User: The target is an Lcl C-terminal domain-containing protein from Rhodobacterales.

Target sequence: MKQKTGLGRWVTGACLALGITVHAQGAAAQDNSGRMAKGPIVIDLLEGLEWMRCSVGQVWSGGACRGTVLKAPLEAADDVILRASRSSGDGWRLPTRKELTRLAEMNDAPPMINETHFPGTYRGSYWTSNRNRLLWGNHWVVNFNTGHAYARALPRQPLAFRLVRDR

Starting minibinder: MRHYFGLTPEELTEAARRFLRAMREFGLTMEELSQMAQDPEGIAAIGLTEREFDAVMEYIADLLD

Backbone model:
Amino acid sequence: MKQKTGLGRWVTGACLALGITVHAQGAAAQDNSGRMAKGPIVIDLLEGLEWMRCSVGQVWSGGACRGTVLKAPLEAADDVILRASRSSGDGWRLPTRKELTRLAEMNDAPPMINETHFPGTYRGSYWTSNRNRLLWGNHWVVNFNTGHAYARALPRQPLAFRLVRDR
Amino acid sequence: MRHYFGLTPEELTEAARRFLRAMREFGLTMEELSQMAQDPEGIAAIGLTEREFDAVMEYIADLLD
């Protein structure tokens, strides 16, 4: 006897009557991808991950990722991770190719990512943890201008970082 | 999300076949392939566009995972 359909309409109507709109922003933050934005973190329930909402170099402030996205060679990853550990707790790492590719979405215009979850995403390549096992000396990246993973990045290229950790 | 750069399964299969044929015909080592892959002329010499090459690389990576 807990059919909430009628009650849900009343609650929805009451919110509208009070001029309070608990709707699209909250729903967009909890869309059917299984990801939920909570301040500076995006939680991925399906994959058991937590993402830094901002690209490295930016700061979560006033509901946005502010500042300039860091672009640096792959060798900067250890320093990037160390700095994240000091400010935001342990467990941060580069995402795998597959993890980062799952963030990509086919939008009408770049960046090819959910901008409600990941505002201020750089419209270019982000480092993954995967070296290329076939093309020696090459490294996997995901480019959010195209939404695709690329196998031929060279480690000295100045590219962006987005960190992730296991929950 | 458009896996494999939007290639159809048929396009991907044909690109992969051309890649494997080139590897066998030229006897490429991984080092040689890596050098050729950095140059659009090298990729073209294998008989692939850059889009086809990148799609094949993604496909192989998925198979190895």
């Amino acid at each position: 006897m807990k059919q909430k359909t009628g009650l849900g309409r009343w609650v929805t109507g009451a919110c509208l009557a009070l001029g309070i709109t608990v709707h699209a922003q909250g729903a967009a933050a909890q869309d059917n991808s299984g990801r939920m934005a909570k301040g500076p973190i995006v939680i991925d329930l399906l994959e058991g991950l937590e993402w830094m909402r901002c690209s490295v170099g930016q700061v979560w402030s006033g509901g946005a990722c502010r500042g300039t996205v860091l672009k640096a060679p792959l060798e900067a990853a250890d320093d990037v991770i160390l700095r994240a550990s000091r400010s935001s707790g342990d467990g941060w790492r580069l995402p795998t190719r597959k993890e980062l590719t799952r963030l990509a979405e086919m939008n009408d215009a770049p960046p090819m990512i959910n901008e409600t979850h990941f505002p201020g995403t750089y419209r270019g390549s982000y480092w993954t943890s995967n070296r290329n096992r076939l093309l020696w000396g090459n490294h996997w990246v995901v480019n959010f201008n195209t939404g695709h993973a690329y196998a031929r990045a060279l480690p000295r290229q100045p590219l962006a970082f987005r960190l992730v950790r296991d929950r | 999300m458009r896996h494999y750069f939007g290639l159809t399964p048929e396009e991907l299969t044909e690109a992969a076949r051309r890649f494997l044929r080139a590897m066998r015909e030229f006897g490429l080592t991984m080092e040689e392939l890596s050098q050729m892959a950095q140059d659009p002329e090298g990729i073209a010499a294998i008989g692939l566009t850059e889009r086809e090459f990148d799609a094949v690389m993604e496909y192989i990576a998925d198979l190895l995972d």

Model: All structures and binding effects described here are computed predictions, not laboratory measurements.

User: What do the binder edits Phe5Tyr, in the opening loop, and Met30Leu, in helix 2, do?

Model: Together they are predicted to improve binding, and this design becomes the reference for further edits. Tyr5 stays against target His148 and trades packing on Tyr150 for a hydrogen bond to the Ala149 backbone. Leu30, like methionine, touches target Leu134 and Trp136. The new bond may help, but neither edit is tested alone.

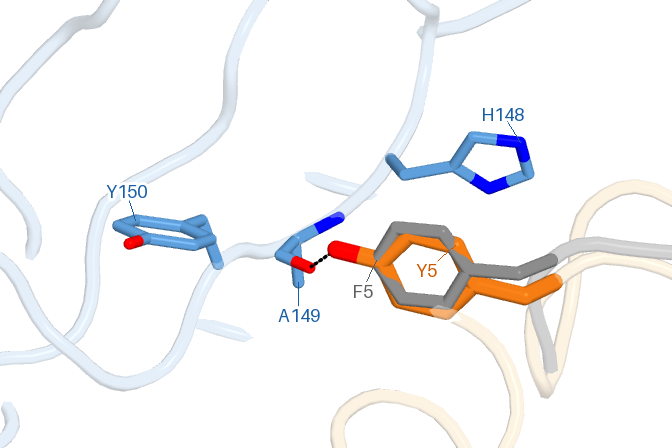
Phe5Tyr beside target His148, Ala149 and Tyr150, with the old side chain gray, the new one orange and the target's residues blue. Dashes in these pictures mark polar contacts in a single prediction; a bond that most other predictions lack is treated as absent in the text.

User: What about Leu33Ala in helix 2, with Phe53Lys, Ala61Ser and Leu64Tyr in helix 4?

Model: The predicted effect is strongly negative, and no reliable complex emerges. In the reference, Leu33 and Phe53 both rest on target Leu135, so losing their hydrophobic cover is a plausible cause.

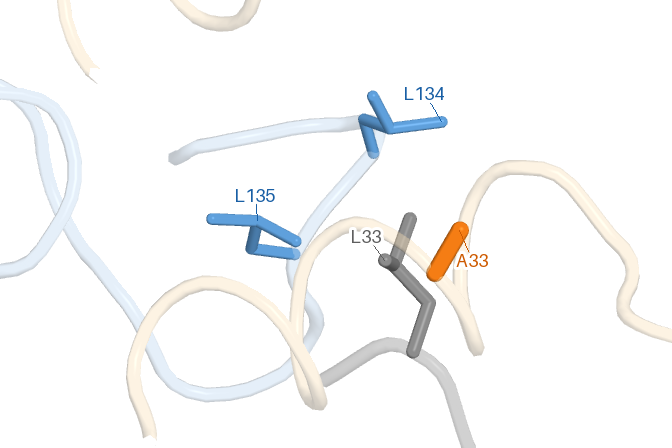
Leu33Ala, overlaid on the earlier pose, beside target Leu134 and Leu135.

User: And Glu10Ile and Phe19Asp in helix 1, with Met57Trp in helix 4?

Model: This design is far less likely to bind, by the model. Trp57 keeps methionine's contacts with target Leu134, Leu135 and Ala151 but loses Trp140. Positions 10 and 19 have little contact with the target, though a charge replacing Phe19 could disturb the binder's fold.

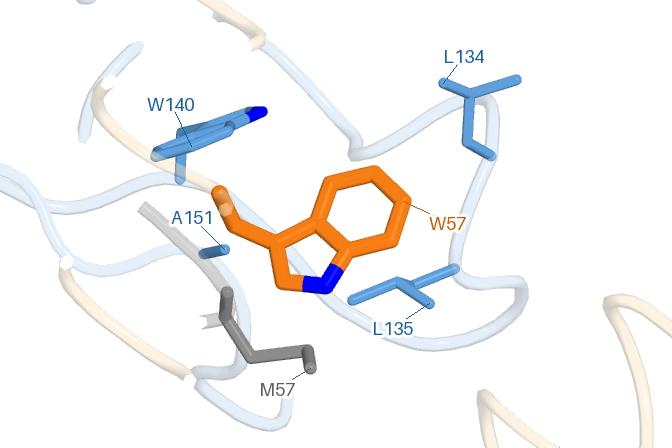
Met57Trp among target Leu134, Leu135, Trp140 and Ala151.

User: What if the step is just Phe53Lys and Leu64Tyr?

Model: The pair is predicted to impair binding severely, even without the other edits of step 2. The binder cannot be placed with confidence. Phe53 normally lies against target Leu135 and Arg152, where lysine may bring poorer packing and repulsion, but Tyr64 could also be responsible.

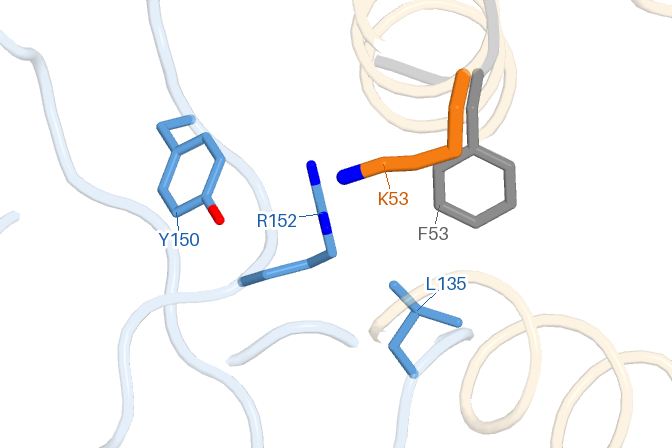
Phe53Lys, overlaid on the earlier pose, near target Leu135, Tyr150 and Arg152.

User: How about Leu33Met, with Ile43Gln in helix 3 and Glu50Gln in helix 4?

Model: By the model, binding becomes much less likely. Met33 loses leucine's hold on target Leu134 and Leu135, while neutral Gln50 cannot keep the salt bridge to target Arg152. Position 43 loses only a glancing contact with that arginine.

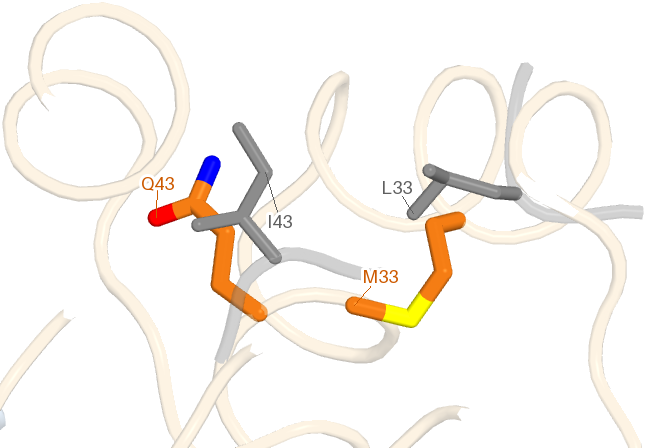
Leu33Met and Ile43Gln, with the old binder overlaid on the new pose.

User: What follows from Arg2Lys and Tyr5His in the opening loop, Ser34Thr in helix 2 and Ile46Leu in helix 3?

Model: The predicted effect is positive, and all four enter the reference. His5 keeps tyrosine's contacts with target His148 and Ala149 and regains packing on Tyr150. Thr34 retains serine's hydroxyl, still bonding to the target's Trp136 backbone and touching Leu135. Lys2 sits near the like charge of target Arg97, and Leu46 makes no lasting contact. Binder Glu58 also gains packing on target Trp140, but no single edit can take the credit.

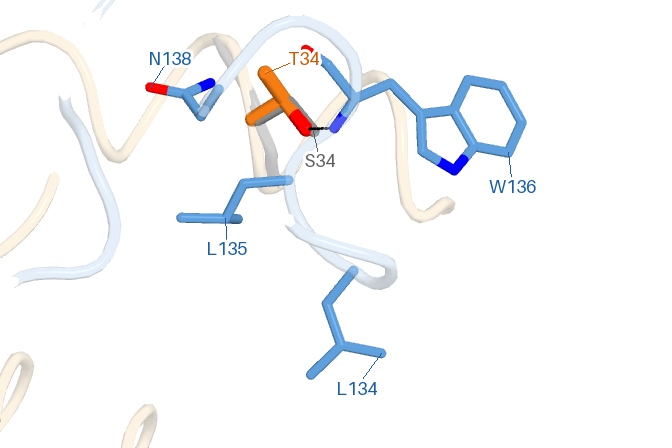
Ser34Thr beside target Leu134, Leu135, Trp136 and Asn138.

User: What about Ala37Glu, in helix 2, with Glu50Asp?

Model: They are predicted to impair binding greatly. Asp50 keeps the salt bridge to target Arg152, and Glu37 adds a hydrogen bond to target Asn138. However, binder Thr34 loses its backbone bond and Met57 leaves target Leu135 and Trp140, suggesting that the pair unsettles the surrounding fit.

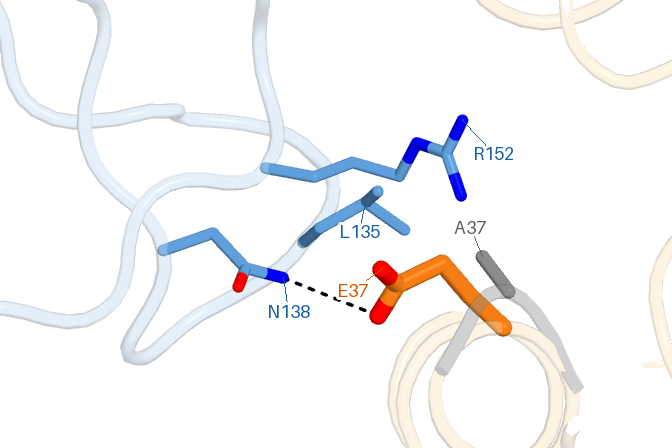
Ala37Glu with target Leu135, Asn138 and Arg152.

User: And Glu31Asp with Ala37Val, both in helix 2?

Model: The predicted effect is about neutral, so the reference stays. Val37 keeps alanine's contact with target Leu135 and its backbone hydrogen bond to Arg152, adding some packing on that arginine. Position 31 has no steady target contact either way.

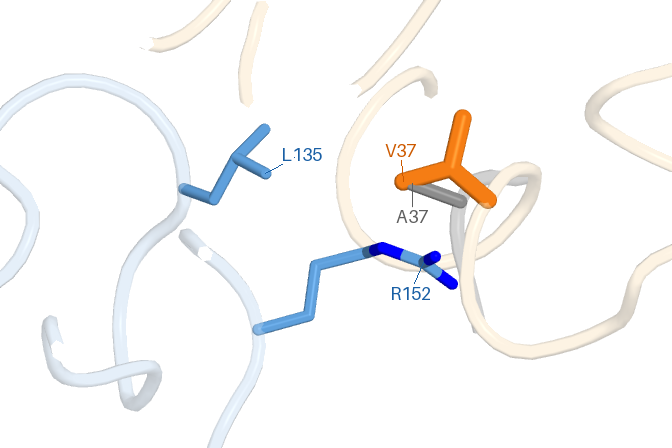
Ala37Val beside target Leu135 and Arg152.

User: How do His5Trp, Ile43Phe and Ala61Glu fare?

Model: They make the design much less likely to bind, by the model. Trp5 keeps histidine's contacts, and Phe43 still only grazes target Arg152. Where alanine simply touches target Trp140, Glu61 adds a hydrogen bond to it and a salt bridge to target Arg133. These contacts do not explain the decline.

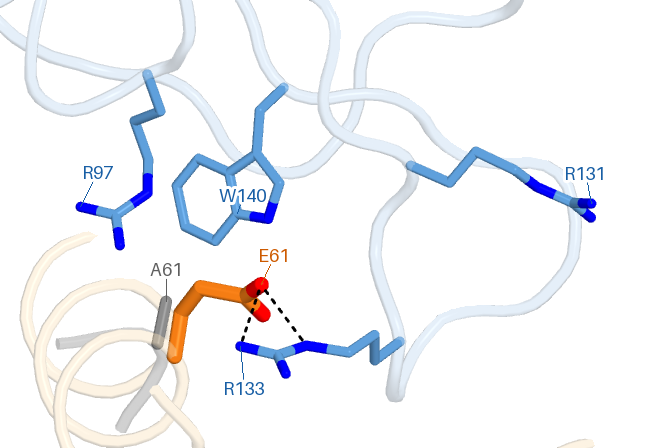
Ala61Glu among target Arg97, Arg131, Arg133 and Trp140.

User: What happens with Leu30Pro and Met36Phe in helix 2, plus Glu50Arg?

Model: The predicted effect is sharply negative, and the binder shifts. Arg50 replaces the salt bridge to target Arg152 with a nearby like charge. Pro30 still touches target Trp136 but may strain its helix, while position 36 remains without a steady contact.

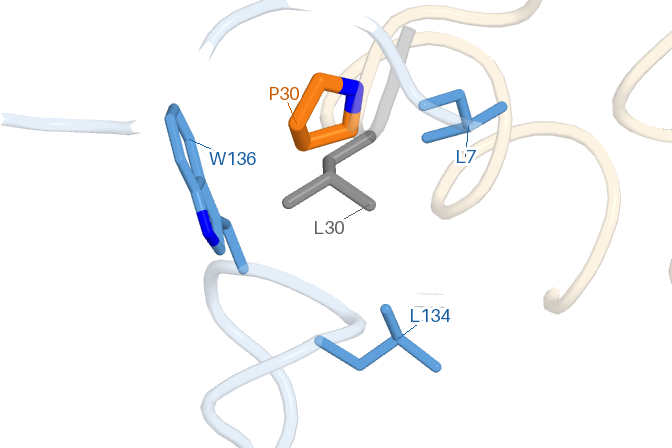
Leu30Pro near target Leu134 and Trp136, with the old binder overlaid on the new pose.

User: And His5Val, Leu30Asp, Ala37Asn and Phe53Tyr?

Model: This step is predicted to impair binding heavily. Val5 has no polar side chain and loses the bond to target Ala149. Binder positions 34, 37, 53 and 57 all lose contact with target Leu135, while charged Asp30 moves onto it from Trp136, probably a poor exchange for a hydrophobic surface.

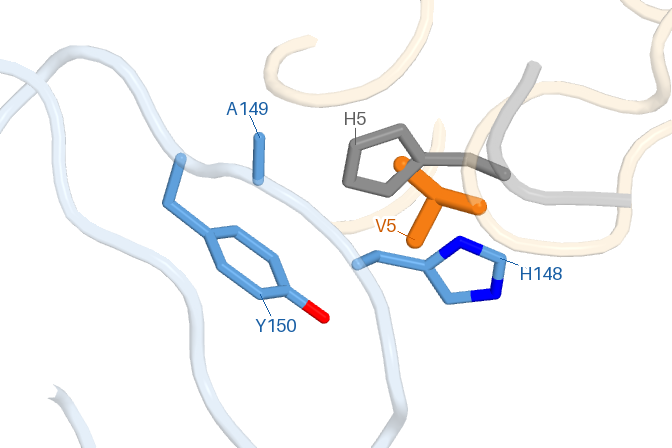
His5Val beside target His148, Ala149 and Tyr150.

User: What about Lys2His, His5Glu and Leu30Glu, with Asp62Ser in helix 4?

Model: Binding is far less likely, by the model, which finds no dependable arrangement. Serine cannot reproduce Asp62's salt bridge to target Arg97, and Glu30 puts a charge where leucine meets target Trp136. Either could contribute.

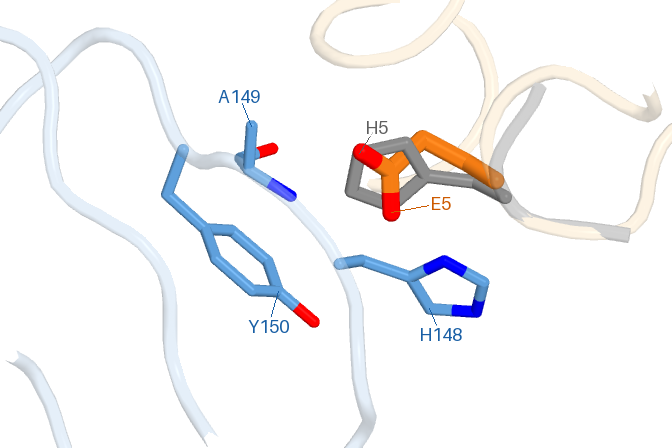
His5Glu, overlaid on the earlier pose, near target His148, Ala149 and Tyr150.

User: What do Ala16Val and Phe26Gln in helix 1 do alongside Leu64Met?

Model: They are predicted to improve binding, and all three join the reference. Leu64 only brushes target Arg133, whereas flexible Met64 settles against both Arg133 and Leu134. Binder Leu30 also regains target Leu134, though Ala37 loses its contact with Leu135. The added packing may explain the gain, but positions 16 and 26, which lack steady target contacts, could act through the fold.

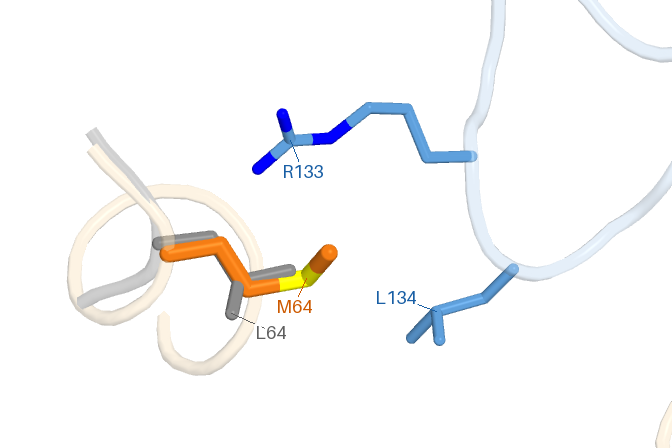
Leu64Met beside target Arg133 and Leu134.

User: How about Gly6Thr in the opening loop, with Thr34Ile, Ala37Trp and Met64Asp?

Model: The predicted effect is large and negative. Ile34 lacks the hydroxyl for bonding to target Trp136, and Trp37 touches target Leu135 but loses the backbone bond to Arg152. Asp64 trades methionine's packing for a salt bridge to target Arg133, which apparently does not compensate. Position 6 stays marginal.

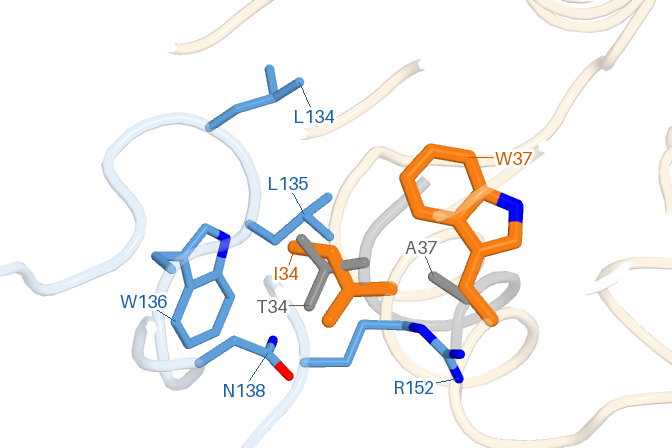
Thr34Ile and Ala37Trp near target Leu135, Trp136 and Arg152.

User: And Asp54Thr in helix 4, with Asp65Ile at the binder's tail?

Model: The pair is predicted to impair binding severely, leaving the binder's placement uncertain. In the reference, Asp54 forms a salt bridge with target Arg152, and Asp65 with target Arg97 and Lys98. Removing both charges probably costs these anchors.

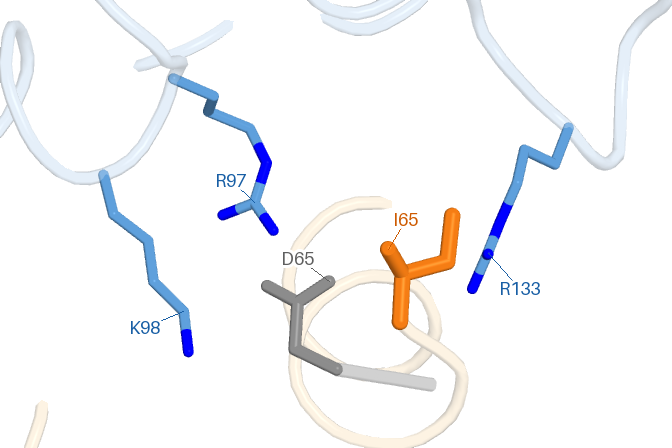
Asp65Ile, overlaid on the earlier pose, near target Arg97, Lys98 and Arg133.

User: What comes of Thr34Phe, Ala37Gln and Asp62Trp?

Model: By the model, the design is much less likely to bind and has no trustworthy pose. The edits remove the hydroxyl that bonds to target Trp136 and an acid that pairs with target Arg97. Their added bulk may also crowd the interface.

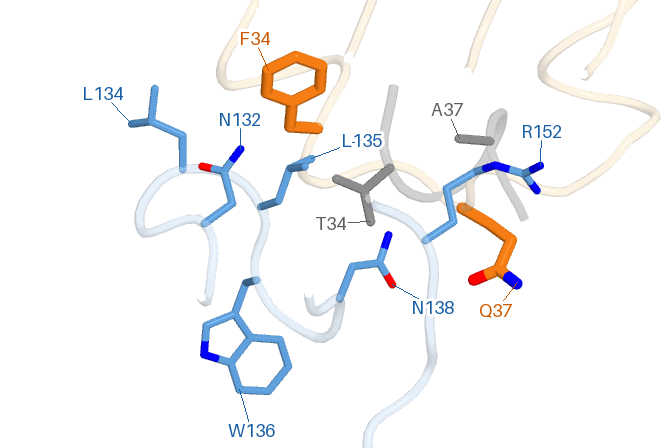
Thr34Phe and Ala37Gln near target Leu135, Trp136, Asn138 and Arg152.

User: What about Leu30Trp, Thr34Trp, Asp54Gln and Met57Leu?

Model: The predicted effect is strongly negative, with no convincing complex to inspect. Two tryptophans may be too large where Leu30 and Thr34 meet the target's Leu134 to Trp136 loop. Gln54 also lacks the charge to pair with target Arg152, and Leu57 may not match methionine's reach.

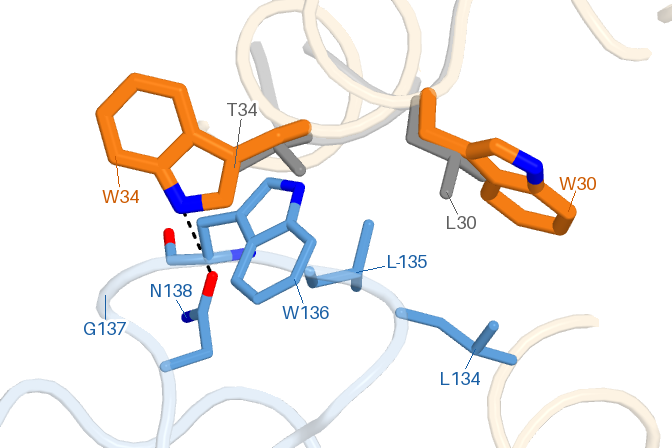
Thr34Trp and Leu30Trp beside target Leu134, Leu135 and Trp136.

User: Which design is best overall?

Model: The reference from step 13, which is far more likely to bind than the start, by the model. It carries Arg2Lys, Phe5His, Ala16Val, Phe26Gln, Met30Leu, Ser34Thr, Ile46Leu and Leu64Met.

Final sequence: MKHYHGLTPEELTEAVRRFLRAMREQGLTLEELTQMAQDPEGIAALGLTEREFDAVMEYIADLMD

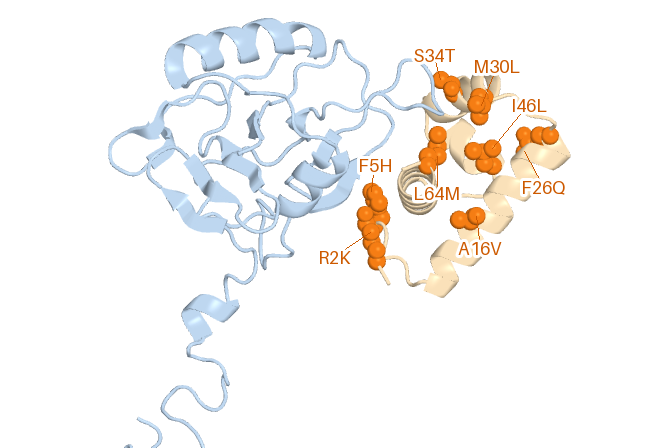
The final complex, with the target pale blue, the binder pale orange and side chains that differ from the start as orange spheres.

User: What does this target want from a binder?

Model: The predictions favor hydrophobic packing supported by acidic side chains, although edits always come in groups, so each position's preference is an inference. Binder Leu30, Leu33, Phe53, Met57, Ile60, Ala61 and Met64 cover target Leu134, Leu135 and Trp140. Acids at binder positions 50 and 54 pair with target Arg152, while those at 62 and 65 meet the target's Arg97 and Lys98 patch.

They also favor a hydrogen-bonding ring such as histidine at binder position 5, against the target's His148 to Tyr150 strand. Position 34 suits a small hydroxyl side chain that reaches the target's Trp136 backbone, and position 37 suits alanine or valine. They argue against removing the acids, putting charges at the hydrophobic positions, or adding large side chains at 34 and 37, even when an edit creates new contacts.